Client: My target is the ester cyclase from Rosenbergiella australiborealis, possibly just one domain of it: MSYYDASVGKPVVGKQQATHDVVKTFVDAVPDLRWEMTSKPVYNGDTIAFQWRFTGINDGAWAGTPATHKKISFDGVSFIRVAQGKIIYQGDYYDSKKLTDELK

My starting nanobody is: QVQLQESGGGLVQAGGSLRLSCAASGITISDYYPAWYRQTPGKQRERIAIILSNGRPHYVDSVKGRFTISRDDAKNTMYLQMNSLIPEDTAVYYCNLIEFYPGGELHFWGRGTQVTVSS

The predicted pose of the binder on its target:
Amino acid sequence: MSYYDASVGKPVVGKQQATHDVVKTFVDAVPDLRWEMTSKPVYNGDTIAFQWRFTGINDGAWAGTPATHKKISFDGVSFIRVAQGKIIYQGDYYDSKKLTDELK
Amino acid sequence: QVQLQESGGGLVQAGGSLRLSCAASGITISDYYPAWYRQTPGKQRERIAIILSNGRPHYVDSVKGRFTISRDDAKNTMYLQMNSLIPEDTAVYYCNLIEFYPGGELHFWGRGTQVTVSS
């Protein structure tokens, strides 16, 4: 499985754990998060893409950075490829500058 | 089959305490985010407590300092200790296990237990 996250900026190959670690980082930092789809999924063969919005209050530490207690809101897109009933690629693309600015 | 079974609800006077338990079967609590929700008639379910992946609990302001979420992984059971209860705490309480994904959440729900706080 390959995984891409905008905060990393490059694909990570063969690490399903990396996907779980990034999600855990977001949930721990924003315990009241809402992570909602904002578009209908688009399909092309084995590829699925959709837009989403992440919102909540930064009430937890963000990967060691202390909580800011600020409201955050940022949009993103996920690209997912499936083969043989398994996710073989997931890319989460979002405005990392907006996120970083909101955490200042 | 996945089952989450709450117990410990009931009638209690204001200022009193209750301890809710939730036993899980067919699912392992430590694989998910344990949480408690509550619901009053005509309103959406509200998450009031969650255990985060680093083990730290998080609460909504209305219960912070009065309620404590905990778990016992060896018993596959989670708990909610509710102290200093007020009539506004009257609701159906649900235990819940959560997995988060971009664009959504996966929930496993208990059946709910009524807590009634009389003045």

Where does it sit?

Consultant: Against a helix and the neighboring loops and strands. Numbering each chain sequentially, the binder's Tyr33 in CDR1 and Phe100 in CDR3 rest on target Val27. In CDR2, Leu52 and Ser53 meet target Asp28, while His58 lies against target Pro31, whose backbone hydrogen-bonds to the binder's framework Arg47. The CDR3 tip reaches target Trp35. All structures and binding effects here are computed, not measured.

Client: What does Ser53His + His58Tyr do in CDR2?

Consultant: Predicted affinity is about the same, so the starting design stays as the baseline. His53 keeps the backbone hydrogen bond to target Asp28 but loses serine's side-chain bond, while Tyr58 gains one to target Asp59. Loss and gain may cancel.

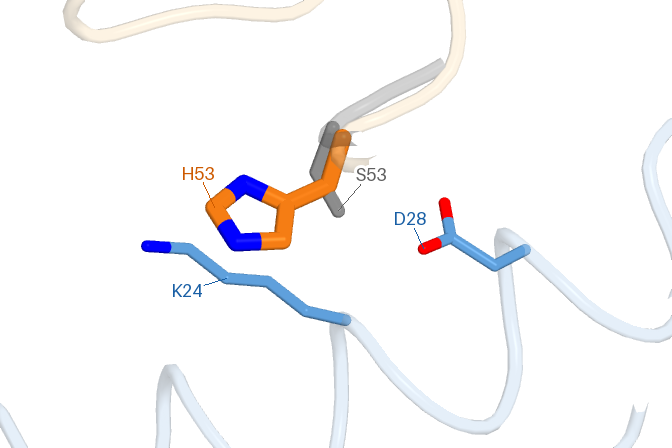
Ser53His beside target Lys24 and Asp28, with the old side chain gray, the new one orange and target residues blue. Each close-up shows one of several predicted models, with close polar atoms joined by dashes; the text follows the consensus of the predictions, so the two can differ.

Client: And Gly103Gln, in CDR3?

Consultant: It is predicted to bind better and becomes the baseline. Glycine only grazed the target around Trp35; glutamine lies against target Ile87 and hydrogen-bonds to target Gln90. The pose shifts, too: binder Tyr33 gains target Lys24 and a hydrogen bond to Asp28, and binder His58 bonds to target Asp59, though some packing is lost, including binder Pro102 on target Trp35. The benefit probably reflects this whole rearrangement.

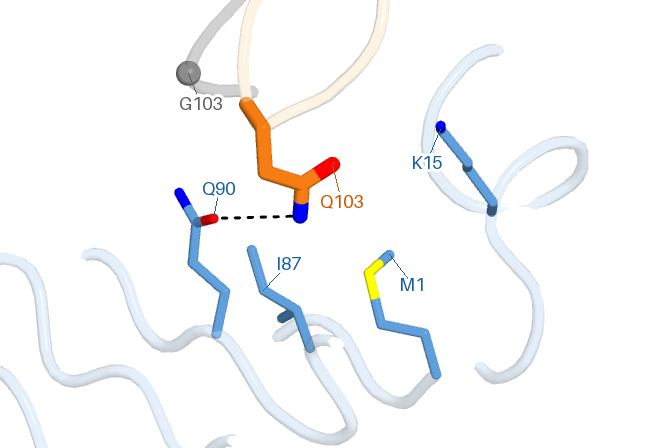
Gly103Gln near target Lys15, Ile87 and Gln90, with the old binder laid onto the new pose.

Client: How about Tyr101Phe + Gln103Pro?

Consultant: That falls far behind the baseline in the prediction, with no reliable placement on the target. Tyr101, which touched target Lys15, loses its hydroxyl, and proline cannot supply glutamine's bond to target Gln90. Either edit could be responsible.

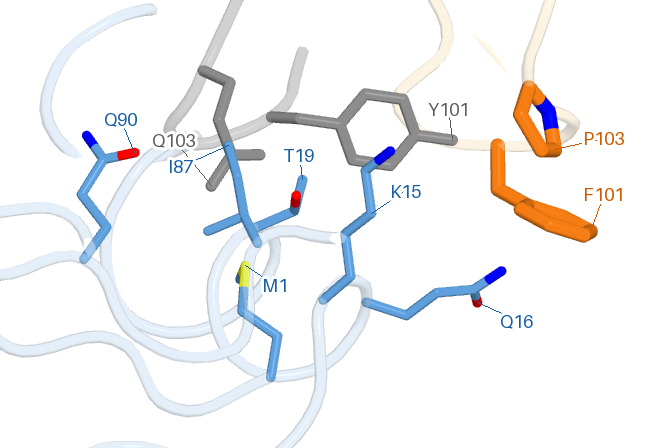
Tyr101Phe + Gln103Pro near target Lys15, Ile87 and Gln90.

Client: What about His58Trp?

Consultant: It is expected to hurt. Tryptophan still covers target Pro31 and reaches Asp32, but histidine's hydrogen bond to target Asp59 disappears. Extra ring surface seems a poor substitute for that polar link.

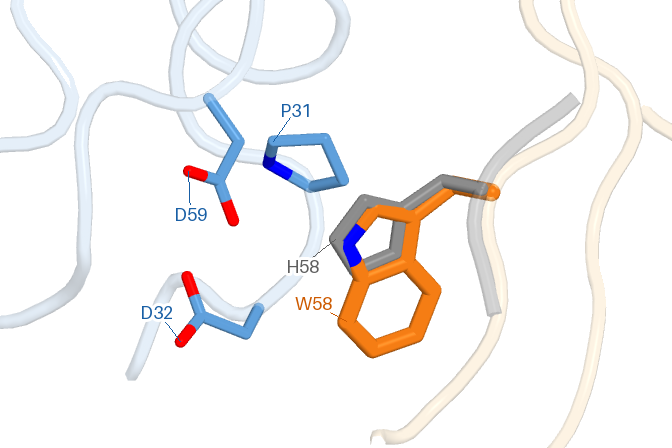
His58Trp with target Pro31, Asp32 and Asp59.

Client: And Leu106Phe, further along CDR3?

Consultant: Predicted affinity is much lower, although neither side chain touches the target consistently. Binder Pro102 loses its backbone hydrogen bond to target Gln90, and binder Gln103 leaves target Ile87. The bulkier ring may disturb the loop's shape.

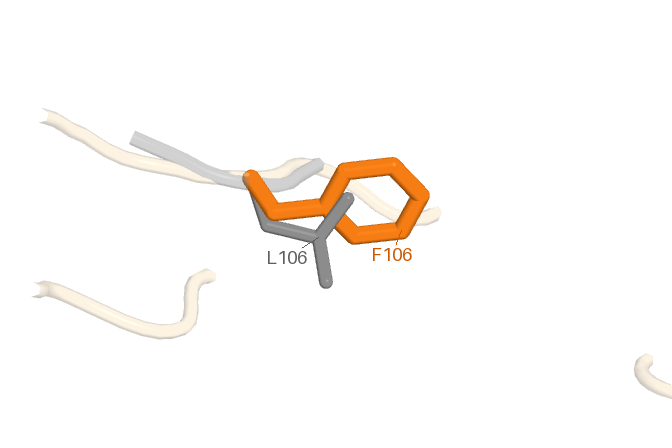
Leu106Phe, with no target residue close enough to draw.

Client: What happens with Tyr33Glu in CDR1?

Consultant: It is expected to reduce affinity sharply. Glutamate forms a salt bridge with target Lys24, but gives up tyrosine's packing against Lys24 and Val27 and its hydrogen bond to Asp28. It also puts negative charge near that aspartate, which may add to the cost.

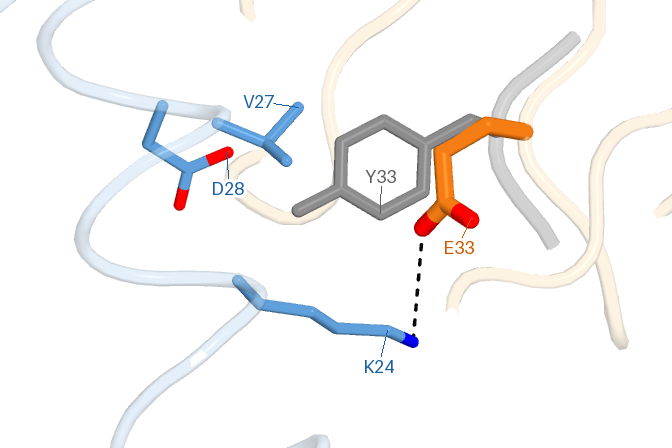
Tyr33Glu with target Lys24, Val27 and Asp28.

Client: And Leu52Val in CDR2?

Consultant: The variant is predicted to bind far worse. Both side chains touch target Asp28 and Pro31, so the contacts don't explain it. Perhaps the shorter valine fills the space less snugly.

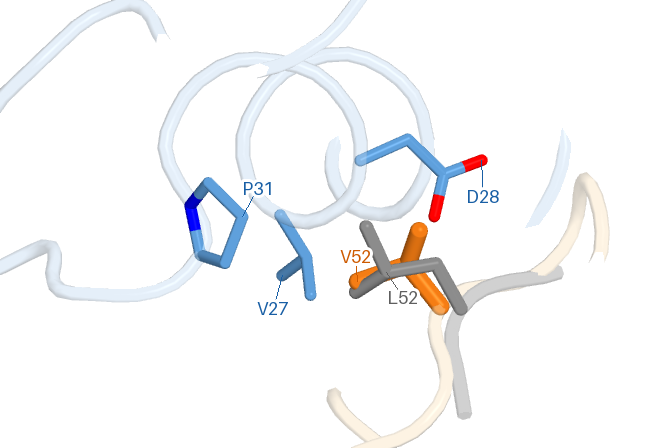
Leu52Val with target Val27, Asp28 and Pro31.

Client: What does Gln103Tyr do?

Consultant: It comes out well behind in the prediction. The ring settles against the target's hydrophobic Trp35, Phe50 and Ile80, abandoning glutamine's partners, Ile87 and Gln90. Binder Pro102 also loses its backbone bond to target Gln90, so accommodating the ring may pull the loop out of position.

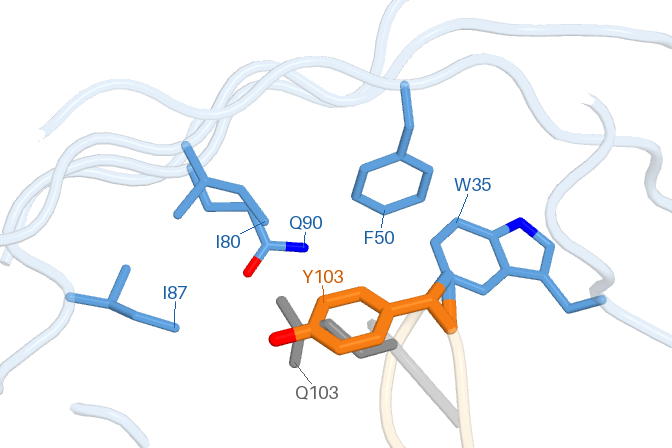
Gln103Tyr with target Trp35, Phe50, Ile80, Ile87 and Gln90.

Client: How does Ser53Tyr fare?

Consultant: Its predicted affinity is lower. Tyrosine adds packing on target Lys24 and keeps the backbone bond to target Asp28 but, like histidine earlier, loses the side-chain bond. Serine's small hydroxyl appears better placed for that carboxylate.

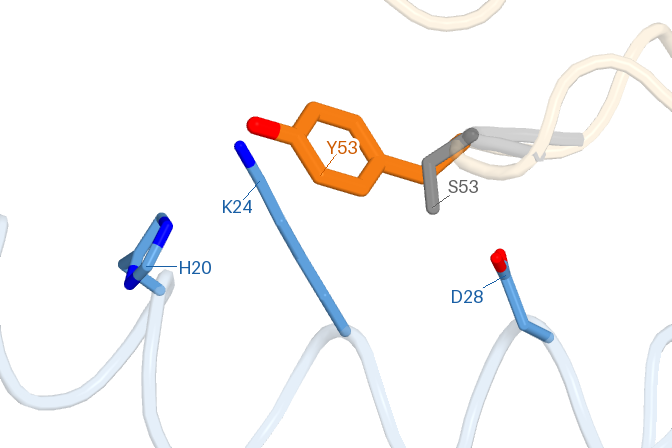
Ser53Tyr with target His20, Lys24 and Asp28.

Client: And Pro102Ile + Gln103Pro?

Consultant: That pair is expected to hurt badly, and it yields no trustworthy pose. In the baseline, Pro102 nestles against target Met1, Tyr3 and Val23, and both edited residues hydrogen-bond to target Gln90. Moving the rigid proline along by one position plausibly reshapes the loop tip.

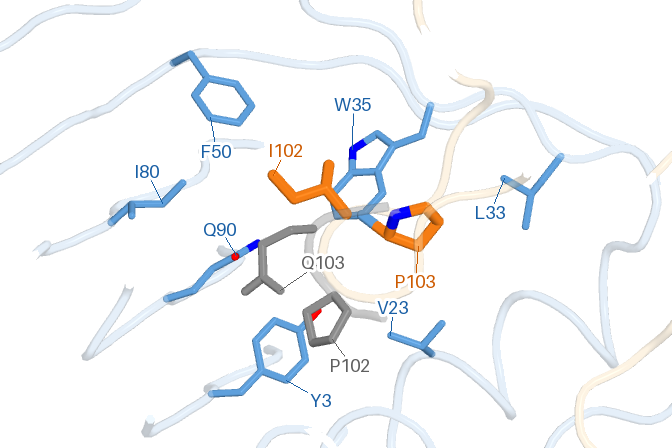
Pro102Ile + Gln103Pro near target Tyr3, Val23 and Gln90.

Client: What about Glu99Asp + Gln103Pro?

Consultant: It is predicted to bind much worse, and its placement is uncertain. Glu99 had no consistent target contact, whereas Gln103 held target Ile87 and Gln90. Pro103 is the common suspect in three such pairs, but it never appears alone.

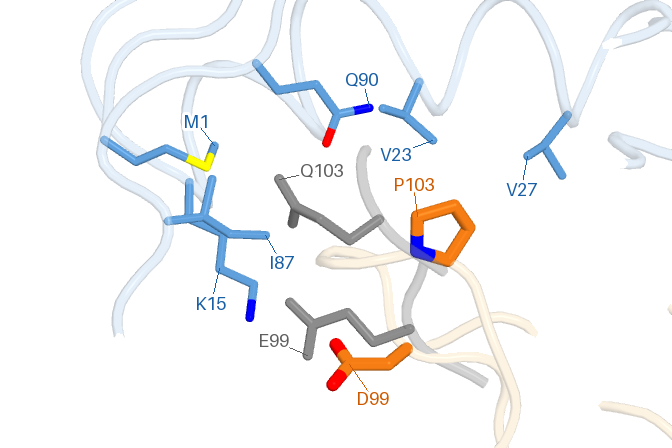
Glu99Asp + Gln103Pro near target Lys15, Ile87 and Gln90.

Client: And Ile50Leu + Gln103Glu?

Consultant: This comes out ahead in the prediction, and both edits enter the baseline. Glu103 stays on target Ile87 and trades the Gln90 hydrogen bond for packing and a salt bridge with target Lys15. In CDR2, Leu50 just brushes target Pro31, where isoleucine made no lasting contact. The charge pairing is the likelier cause, though this round cannot separate the two.

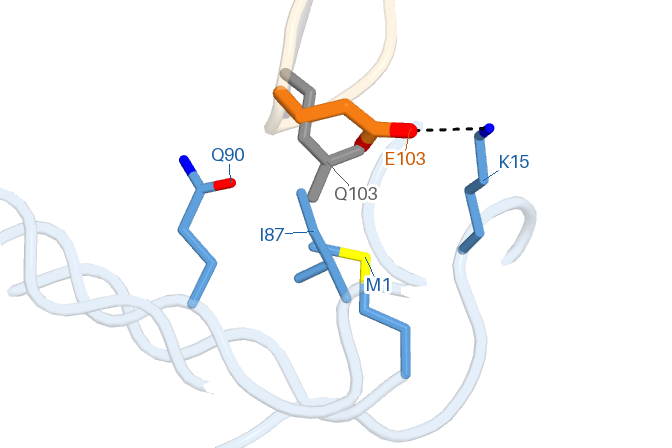
Gln103Glu with target Lys15, Ile87 and Gln90.

Client: What does Phe100Tyr do?

Consultant: It leaves predicted affinity essentially unchanged, and the baseline keeps phenylalanine. Either residue packs against target Val27 and makes a backbone hydrogen bond to target Thr19. The added hydroxyl finds no partner, and binder Glu103 loses some packing on target Lys15.

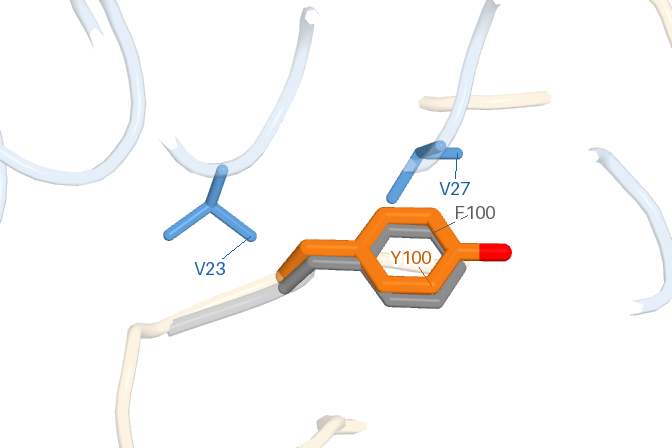
Phe100Tyr with target Val23 and Val27.

Client: How about Tyr33Lys + Tyr101Met?

Consultant: Predicted affinity is far lower, and no convincing pose emerges. The binder loses one ring from target Lys24, Val27 and Asp28 and another from target Lys15. Flexible chains may replace those flat surfaces poorly, but the blame can't be divided.

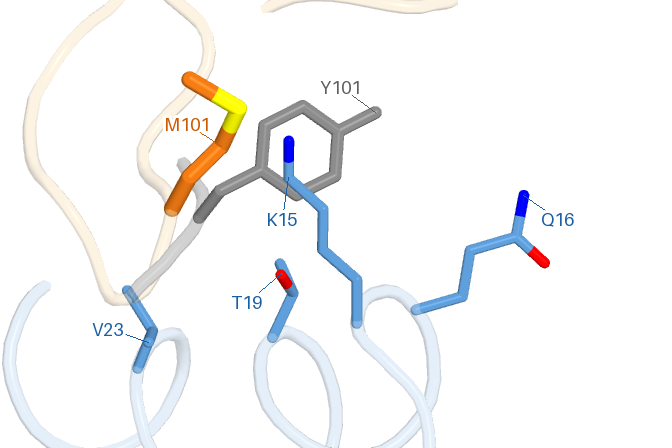
Tyr101Met near target Lys15, Gln16, Thr19 and Val23.

Client: And Tyr101Leu + Pro102Asn?

Consultant: Together they are expected to reduce affinity greatly, with no dependable pose to inspect. Tyr101 lay against target Lys15, and Pro102 against target Met1, Tyr3, Ala18 and Val23. A polar, more flexible asparagine probably suits that largely nonpolar patch less well, though leucine may contribute.

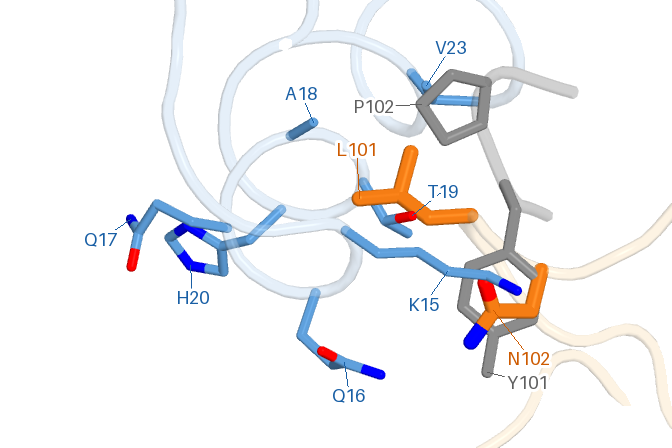
Tyr101Leu + Pro102Asn near target Lys15, Ala18, Thr19 and Val23.

Client: What about Glu99Trp?

Consultant: It is predicted to bind far worse, and its position on the target is unresolved. Glutamate only skimmed target Thr19 and Lys24, so lost contacts explain little. Tryptophan may crowd the helix or distort CDR3.

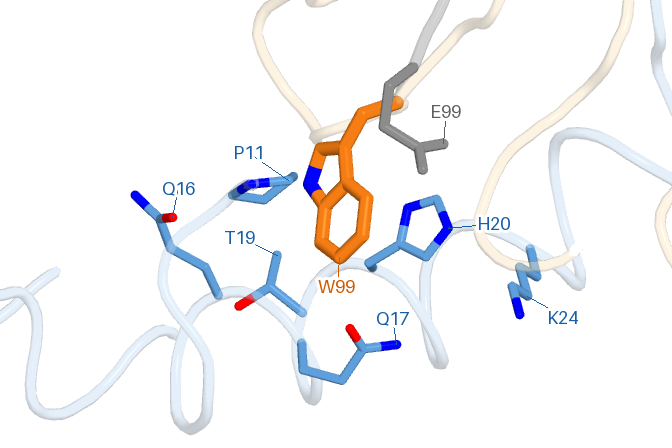
Glu99Trp near target Thr19, His20 and Lys24.

Client: Which design is best overall?

Consultant: The one carrying Ile50Leu + Gly103Glu relative to the start. It is predicted to bind far better than the starting design, with moderate confidence in the modelled interface.

Its sequence is: QVQLQESGGGLVQAGGSLRLSCAASGITISDYYPAWYRQTPGKQRERIALILSNGRPHYVDSVKGRFTISRDDAKNTMYLQMNSLIPEDTAVYYCNLIEFYPEGELHFWGRGTQVTVSS

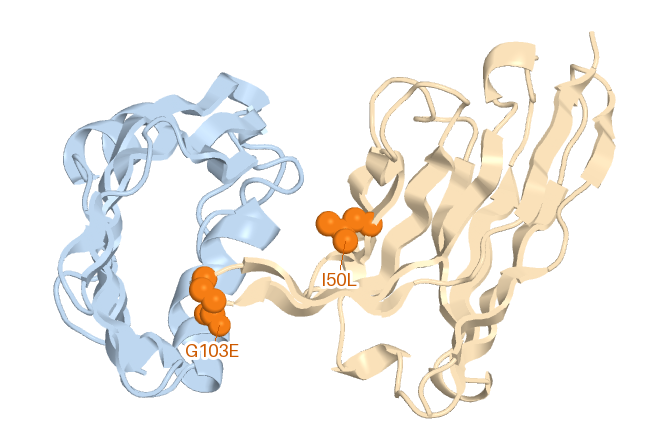
The final complex, with the target pale blue, the binder pale orange and side chains that differ from the start as orange spheres.

Client: So what does this target want from a binder?

Consultant: The predictions favor two groups of contacts. Around target Lys24, Val27, Asp28 and Pro31, they favor the binder's Tyr33 for packing and hydrogen bonding, Leu52 for nonpolar bulk, a small hydroxyl at 53, and a ring at 58 that can bond to target Asp59. The binder's Arg47 holds the target's Pro31 backbone throughout.

In CDR3, they favor phenylalanine or tyrosine at 100 against target Val27, and keeping Tyr101 on target Lys15 and Pro102 on the patch around target Val23, although those two only change in pairs. Binder position 103 suits a long polar side chain over target Ile87: glutamine reaching Gln90 or, in the best design, glutamate paired with Lys15.

They argue against an acid at 33, shortening Leu52, and trading the hydrogen bonds at 53 or 58 for bulk. They also disfavor tyrosine and probably proline at 103, and large rings at 99 or 106, where the existing side chains make little or no target contact.